# Reshaping a minibinder against minor tail protein U

The surface this binder covers on minor tail protein U, from Pasteurellaceae, is a stretch of helix and the loop region that follows it, where exposed hydrophobic side chains sit among polar ones. The binder is a helical protein of 72 residues. Every structure and every effect on binding here is a computed estimate, not a measurement.

Target sequence: MLIHNKIRQEVINFLSGEIEEVTYFHNGLPKILNLDDELPMIAVYLNGAEGQPVTIGNIEWEADLVILTYLPFHQGEAVLDELNEKINQAILFHDFDNFSLTADFNQSYDYEYDTENNAWVSSALTYRVRYQFQTLNHKENANV

Starting binder: SLSKERITDLYEIVMEVFEQYLEADDEEGEAVFRASLEENVDEIQELLDWAEENGKEKSAIYKIAEELLAAQ

Folding the sequences together gives this model.
């Protein structure tokens, strides 16, 4: 869906201006191969999108917005946690144009480690987001 | 206007109260939430006012502060 690219790009554009500690930003899931060449990295992706009709010609979607942060393995969880606190504060204070956080503000925070190559440590900061888009049939949406 | 340090302090207070709000599912949890809310109403209001002055009315933090104050 084209709206998903707009949401991911909006979040990347915002975070790249807010989080100076991070050099690389990836739109979508990064390729695991060669990840250690592009650290520190933030990647942004959407998962589990479900839609419901709310008005004629408009569908409201909910999805998981995931902020992945990858750091060199030796930096550890404490550096990740400090960085993700800054990310969370930035996201919660910002007025996004293409989506909103859901009213329950449900979040999750998970670690993952590169146990094979000891190249990176990562976190997944997840938000439940809501967004709408009009259907492709312009004539039915003339009244919106 | 508020300093960045004050805004961060208010954010931490609001998020702590909000976590207690979300976790309140029995009488003990509700009492913890109510005591925390009552103690911090002025700080929650301060953040809400700042967010209004700075064009943040669509932000998650504004909605959180608004929900907490409505739960009084």
């Amino acid at each position: 869906m084209l709206i998903h690219n707009k949401i991911r790009q909006e979040v990347i554009n915002f975070l790249s201006g807010e989080i100076e500690e991070v050099t690389y930003f990836h739109n979508g899931l990064p390729k695991i191969l060669n990840l250690d060449d592009e650290l520190p990295m933030i990647a942004v992706y959407l998962n589990g999108a479900e839609g419901q009709p709310v008005t004629i010609g408009n569908i409201e979607w909910e999805a998981d917005l995931v902020i992945l942060t990858y750091l060199p393995f030796h930096q550890g969880e404490a550096v990740l946690d400090e960085l993700n606190e800054k990310i969370n504060q930035a996201i919660l204070f910002h007025d996004f144009d293409n989506f909103s956080l859901t009213a329950d503000f449900n979040q999750s925070y998970d670690y993952e480690y590169d146990t094979e190559n000891n190249a990176w440590v990562s976190s997944a900061l997840t938000y439940r987001v809501r967004y709408q888009f009009q259907t492709l049939n312009h004539k039915e949406n003339a009244n919106v | 206007s508020l300093s960045k340090e004050r805004i961060t302090d208010l954010y931490e207070i609001v998020m702590e109260v909000f976590e207690q709000y979300l976790e309140a599912d029995d009488e003990e949890g509700e009492a913890v939430f109510r005591a925390s809310l009552e103690e911090n109403v002025d700080e929650i209001q301060e953040l809400l006012d700042w967010a209004e002055e700075n064009g943040k009315e669509k932000s998650a933090i504004y909605k959180i502060a608004e929900e907490l104050l409505a739960a009084q």

Initially, the binder's Ile7, Tyr11, Leu47, Trp50, Ser59 and Ile61 surround the target's Phe93. Binder residues Thr8 and Tyr11 hydrogen-bond to the target's Gln89 and Asn88, respectively, while the backbone of Ala60 and Ile61 bonds to that of the target's Leu92. Each step mutates the best design so far, called the parent.

## Step 1: F18L/K56M/E67M

Problem: What does F18L/K56M/E67M, spanning helix 1, a loop and helix 3, do?

Solution: Predicted binding is improved, and this becomes the parent. Met67 rests against the target's Phe105, whereas Glu67 only grazed Ala103. Leu18 largely gives up Phe18's contact with Phe105, and Met56, like Lys56, just brushes the target's Phe93 and Asp95. Methionine suits an aromatic neighbor, but no single mutation can take the credit.

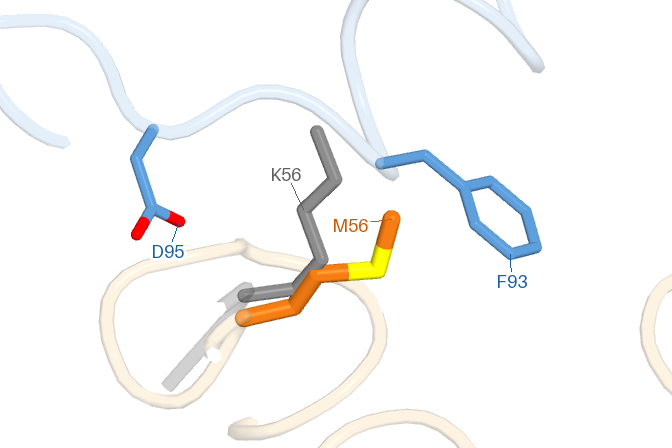
K56M beside Phe93 and Asp95, with the old side chain gray, the new one orange and target residues blue. These views use one predicted model apiece and draw its polar contacts as dashes; the description keeps to bonds found in a majority of the models.

## Step 2: L22Q

Problem: How does L22Q, a polar swap in helix 1, fare?

Solution: Predicted binding is stronger, and the mutation is kept. Leu22 scarcely reached the target's Asp104 and Phe105. Gln22 hydrogen-bonds to Asn106 and the backbone of Asp104, so an amide seems to suit this polar edge better than a hydrocarbon.

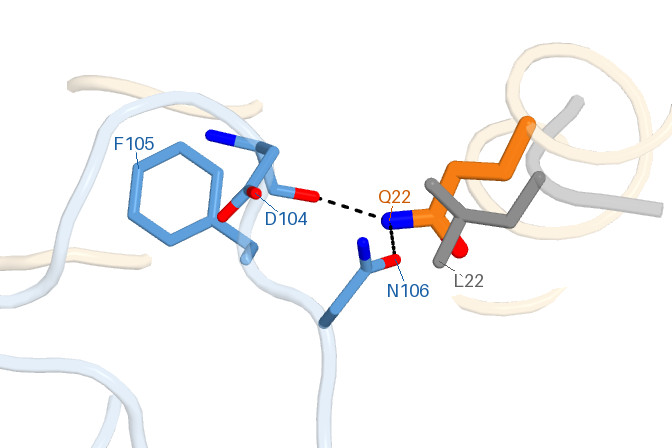
L22Q with the target's Asp104, Phe105 and Asn106.

## Step 3: Y11S

Problem: What happens when Y11S shortens a side chain in helix 1?

Solution: Predicted binding is reduced. Tyr11 bonds to the target's Asn88 and lies across Gln89, Leu92 and Phe93. Ser11 bonds to Gln89 instead and retains Phe93, but covers less surface. A new contact between the binder's Met15 and the target's Phe105 apparently cannot compensate.

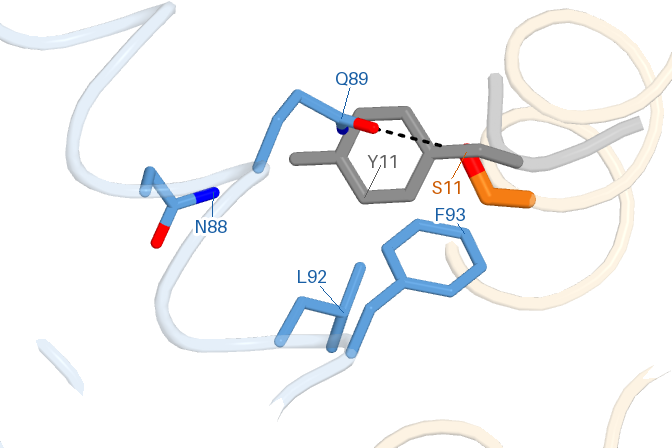
Y11S with the target's Asn88, Gln89, Leu92 and Phe93.

## Step 4: L47A/M56L/S59D

Problem: What comes of L47A/M56L/S59D, in helix 2 and the following loop?

Solution: The result is a large predicted loss, with no reliably placed complex. In the parent, Leu47 and Ser59 both touch the target's Phe93, and Met56 skims it. Alanine removes hydrophobic bulk, and Asp59 could repel the target's Asp95, though these effects cannot be separated.

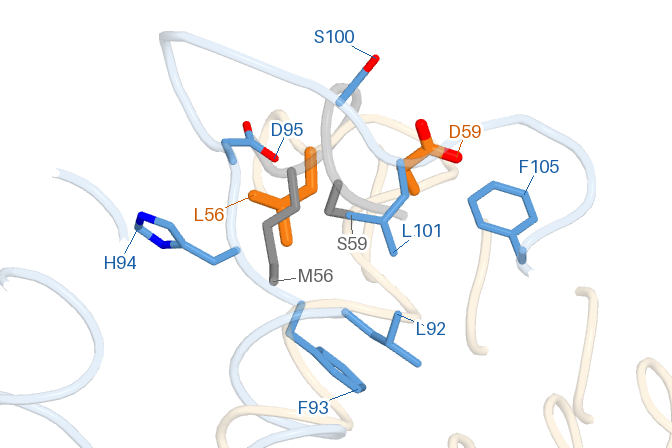
S59D and M56L overlaid on the parent's pose, near the target's Phe93, His94 and Asp95.

## Step 5: Y11I

Problem: How does Y11I, from aromatic to aliphatic, affect binding?

Solution: Predicted binding is much weaker, and the binder's placement becomes uncertain. Isoleucine has neither the hydroxyl to bond with the target's Asn88 nor a flat ring to cover Phe93. Hydrophobicity alone appears insufficient here.

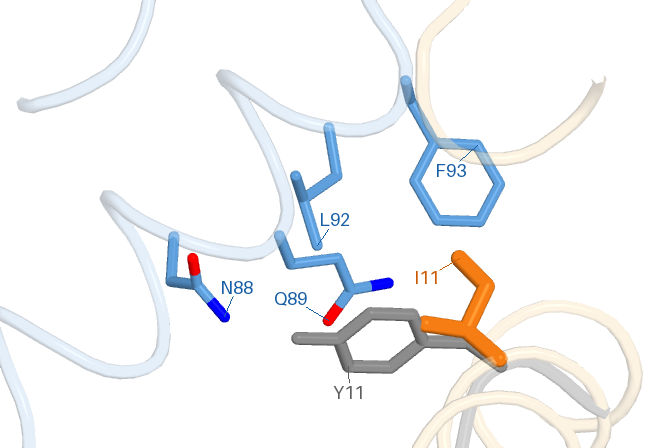
Y11I overlaid on the parent's pose, with the target's Asn88, Gln89, Leu92 and Phe93.

## Step 6: Y11H/L18V/I61W

Problem: What does Y11H/L18V/I61W do across helices 1 and 3?

Solution: This variant is expected to be a far weaker binder, and no dependable pose emerges. His11 may fall short of the target's Asn88, and tryptophan may crowd the space Ile61 fills against Leu92 and Phe93. Leu18 had little contact to lose, but the cause remains unresolved.

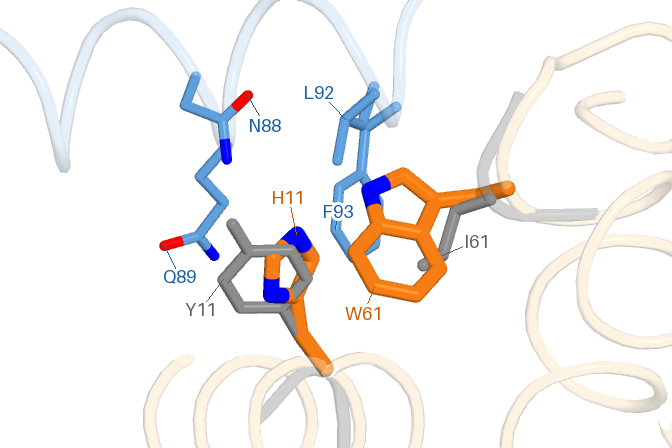
I61W and Y11H overlaid on the parent's pose, with the target's Asn88, Gln89, Leu92 and Phe93.

## Step 7: S59T

Problem: What follows when S59T adds a methyl group in the loop?

Solution: A large predicted gain makes this the new parent. Ser59 touched the target's Phe93 and made a backbone hydrogen bond with Asp95. Thr59 nestles against Phe93, His94 and Asp95, probably filling the space more snugly. Although that bond and Lys58's backbone bond to Asp95 disappear, the binder's Tyr11 gains a hydrogen bond to Glu85, and Gln22 gains one to Phe105's backbone.

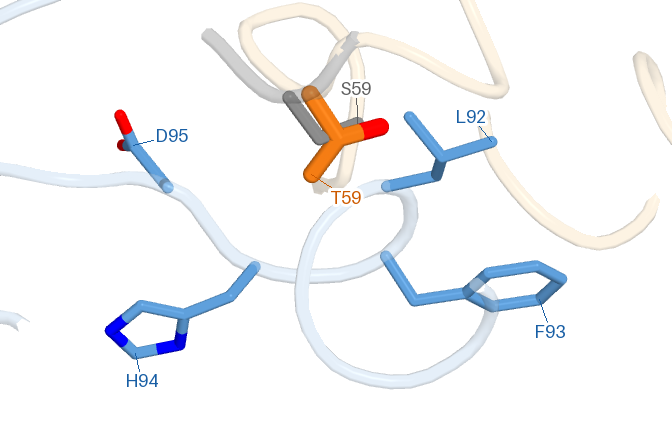
S59T with the target's Leu92, Phe93, His94 and Asp95.

## Step 8: E27G

Problem: What is the effect of E27G in helix 2?

Solution: Predicted binding is essentially unchanged, so the parent stays. Neither Glu27 nor Gly27 makes lasting contact with the target, which probably explains the indifference.

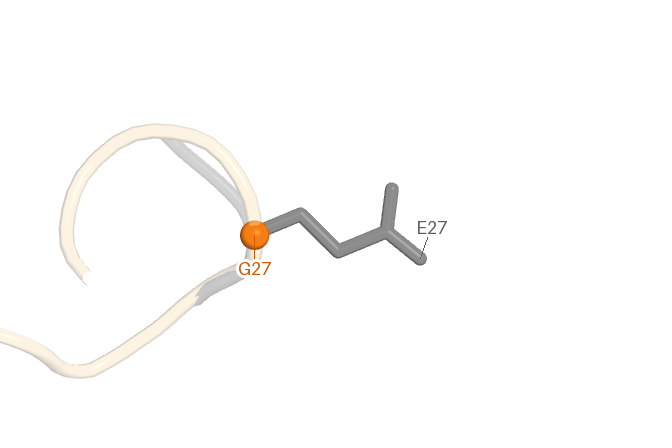
E27G, with no target residue close enough to be drawn.

## Step 9: I64F

Problem: How does I64F, an added ring in helix 3, fare?

Solution: Predicted binding is weaker. Ile64 touches the target's Phe105, and Phe64 reaches Leu92 as well. The binder's Met15, Leu18 and Gln22 gain contact with Phe105, but Ala60 loses it, and Gln22's bonds to Asn106 and the Asp104 backbone vanish. The extra bulk may shift the fit at the expense of polar contacts.

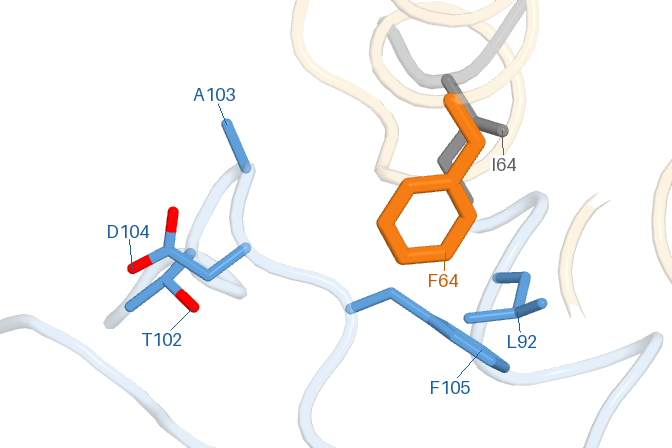
I64F with the target's Leu92, Asp104 and Phe105.

## Step 10: Y11F/E39D/M67I

Problem: What does Y11F/E39D/M67I, one mutation per helix, do?

Solution: Predicted binding is sharply reduced, with no trustworthy pose. Phe11 lacks the hydroxyl that bonds to the target's Glu85 and Asn88, and branched Ile67 may not reach Phe105 as Met67 does. Glu39 had no stable target contact, making the other mutations likelier causes.

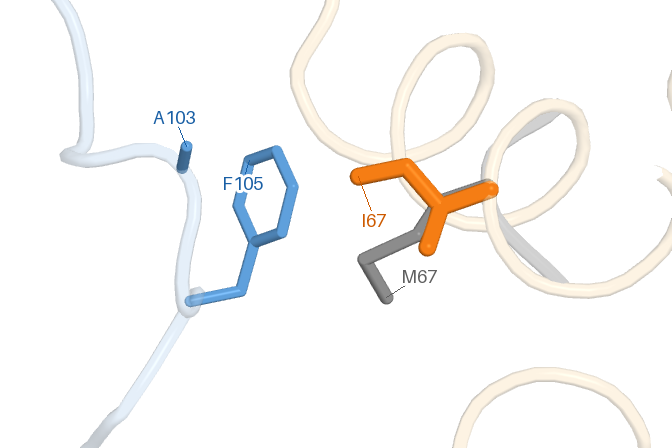
M67I overlaid on the parent's pose, with the target's Ala103 and Phe105.

## Step 11: M56L/A60L/I61V

Problem: What comes of M56L/A60L/I61V, around the start of helix 3?

Solution: The outcome is a predicted loss. Leu60 trades Ala60's contact with the target's Phe105 for Leu101, Thr102, Ala103 and Tyr127. Val61 preserves Ile61's contacts, while Leu56 loosens Met56's hold on Phe93. The binder's Lys63 gains a bond to Leu101's backbone, but Gln22 loses all its hydrogen bonds to the target, which may outweigh the additions.

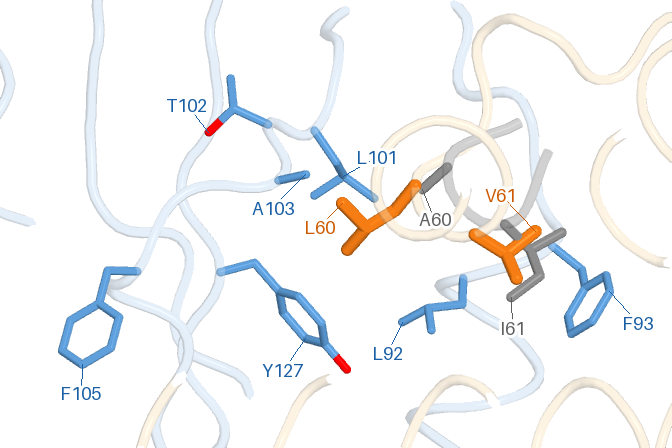
A60L and I61V with the target's Leu92, Phe93, Leu101, Phe105 and Tyr127.

## Step 12: T8N/Y11F/M67I

Problem: How does T8N/Y11F/M67I, in helices 1 and 3, turn out?

Solution: Predicted binding is far weaker, and the complex is poorly defined. Asn8 may not reproduce Thr8's bond to the target's Gln89. Y11F and M67I also featured in step 10, casting suspicion on that pair without singling out either.

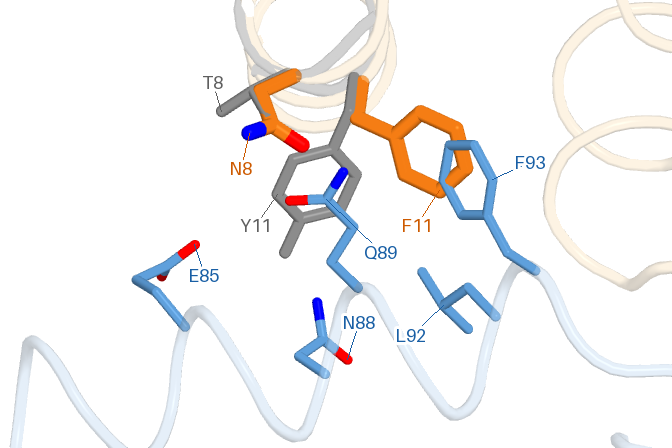
Y11F and T8N overlaid on the parent's pose, with the target's Glu85, Asn88, Gln89 and Phe93.

## Step 13: Q22E/L47S/A60L

Problem: What happens with Q22E/L47S/A60L, spread over all three helices?

Solution: The predicted loss is large, and no clear pose remains. Glu22 lacks glutamine's hydrogen-bond donor and brings negative charge near the target's Asp104. Ser47 removes hydrophobic cover from Phe93, and Leu60 adds bulk beside Leu92. Any of these could contribute.

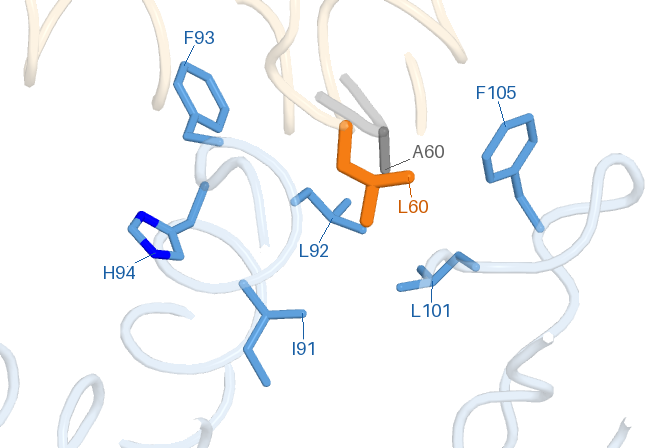
A60L overlaid on the parent's pose, with the target's Leu92, Phe93, Leu101 and Phe105.

## Step 14: A60L

Problem: What does A60L do alone?

Solution: Predicted binding is greatly reduced, and the binder cannot be placed reliably. Ala60 sits close enough to the target's Leu92 for a backbone hydrogen bond, so leucine probably fits poorly. It did find room in step 11, perhaps helped by the accompanying mutations, but that variant also trailed the parent.

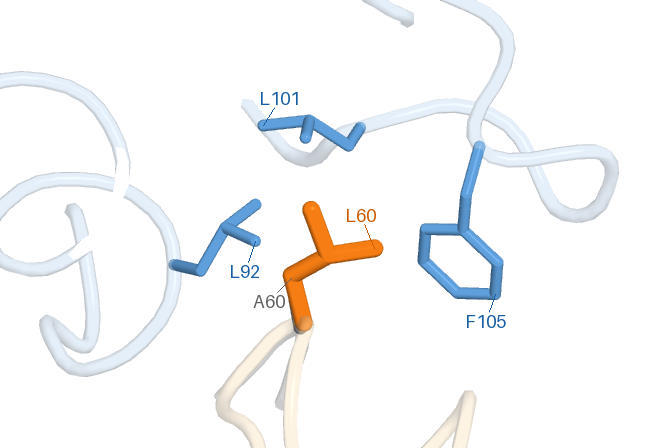
A60L overlaid on the parent's pose, with the target's Leu92, Leu101 and Phe105.

## Step 15: T59R

Problem: How does T59R, a positive charge in the loop, fare?

Solution: A much weaker binder is expected, with no convincing pose. Arginine could in principle pair with the target's Asp95, but it is probably too long for the niche Thr59 occupies against Phe93, His94 and Asp95.

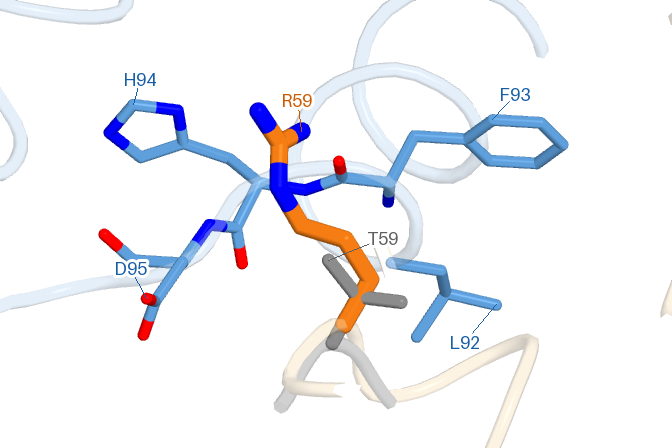
T59R overlaid on the parent's pose, with the target's Phe93, His94 and Asp95.

## Step 16: M67F

Problem: What is the effect of M67F in helix 3?

Solution: Predicted binding is reduced. Flexible Met67 leans on the target's Phe105, whereas the stiffer Phe67 finds no stable partner. The binder's Ala60 also loses Phe105, and Gln22 loses its bonds to Asn106 and the Asp104 backbone, suggesting a disturbed fit along this edge.

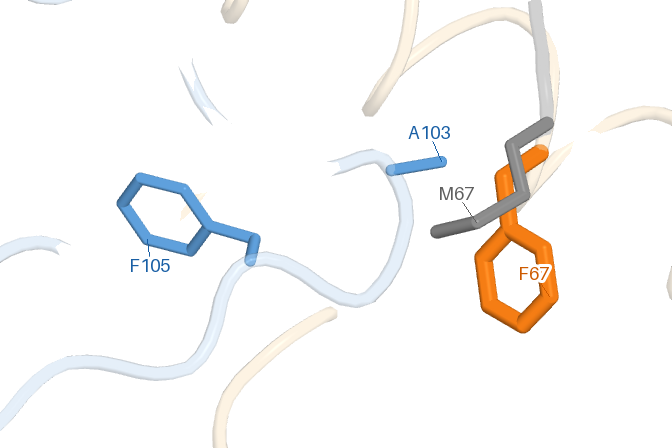
M67F with the target's Ala103 and Phe105.

## Step 17: L47Y

Problem: What does L47Y do in helix 2?

Solution: A large predicted loss follows, and the pose becomes unreliable. Leu47 helps enclose the target's Phe93, and tyrosine may be too bulky and polar for that enclosure.

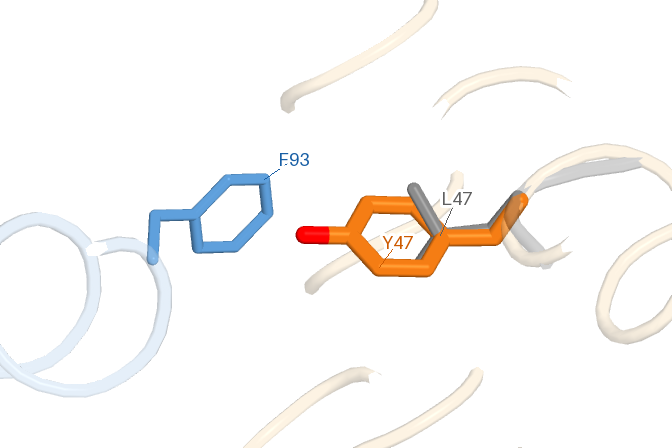
L47Y overlaid on the parent's pose, with the target's Phe93.

## Step 18: L47F

Problem: And L47F, the same ring without a hydroxyl?

Solution: Predicted binding is weaker than the parent's, though less drastically than with tyrosine. Phe47 still touches the target's Phe93, but hydrogen bonds disappear from Thr8 to the target's Gln89, Tyr11 to Glu85, and Gln22 to Asn106. The ring may nudge the binder out of alignment.

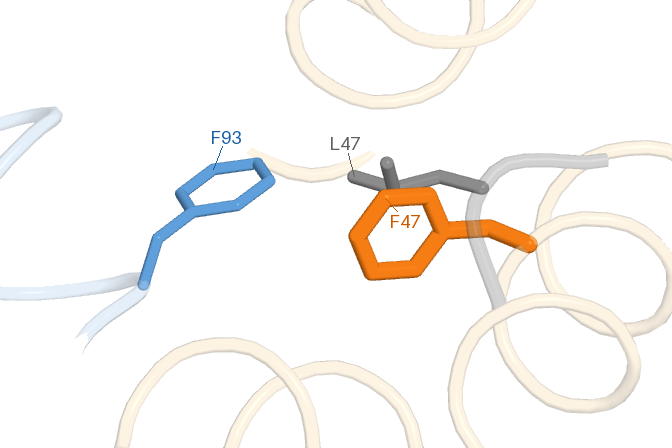
L47F with the target's Phe93.

## The final design

The best design is the one from step 7, carrying F18L/L22Q/K56M/S59T/E67M. Its modelled interface is confident, and its predicted binding is far stronger than the starting binder's.

Final binder: SLSKERITDLYEIVMEVLEQYQEADDEEGEAVFRASLEENVDEIQELLDWAEENGMEKTAIYKIAEMLLAAQ

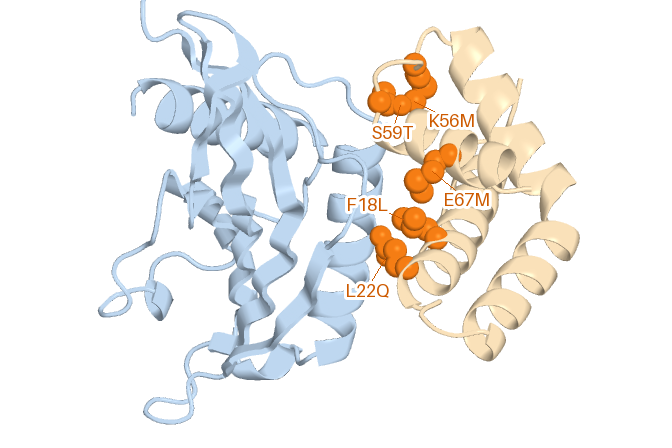
The final complex, with the target pale blue, the binder pale orange and side chains that differ from the start as orange spheres.

## What this target wants

The predictions favor a close hydrophobic fit around the target's Leu92, Phe93 and Phe105. The binder's Ile7, Leu47, Trp50, Met56 and Ile61 enclose Phe93, Met15 meets Leu92, and Lys63, Ile64 and Met67 flank Phe105. Compact residues are preferred where the binder's loop enters helix 3: threonine at 59, and alanine at 60, whose backbone joins Ile61's in bonding to Leu92.

Hydrogen bonds border this patch. Binder position 11 favors tyrosine, with its ring on the target's Phe93 and its hydroxyl toward Glu85 and Asn88. Position 22 favors glutamine, which reaches Asn106 and the neighboring backbone, while Thr8 bonds to Gln89.

The predictions argue against replacing the binder's Tyr11, putting arginine at 59 or leucine at 60, and adding aromatic rings at 47, 64 or 67. Where bulkier variants keep a pose, they repeatedly give up hydrogen bonds elsewhere, so a new contact has to be weighed against the whole interface.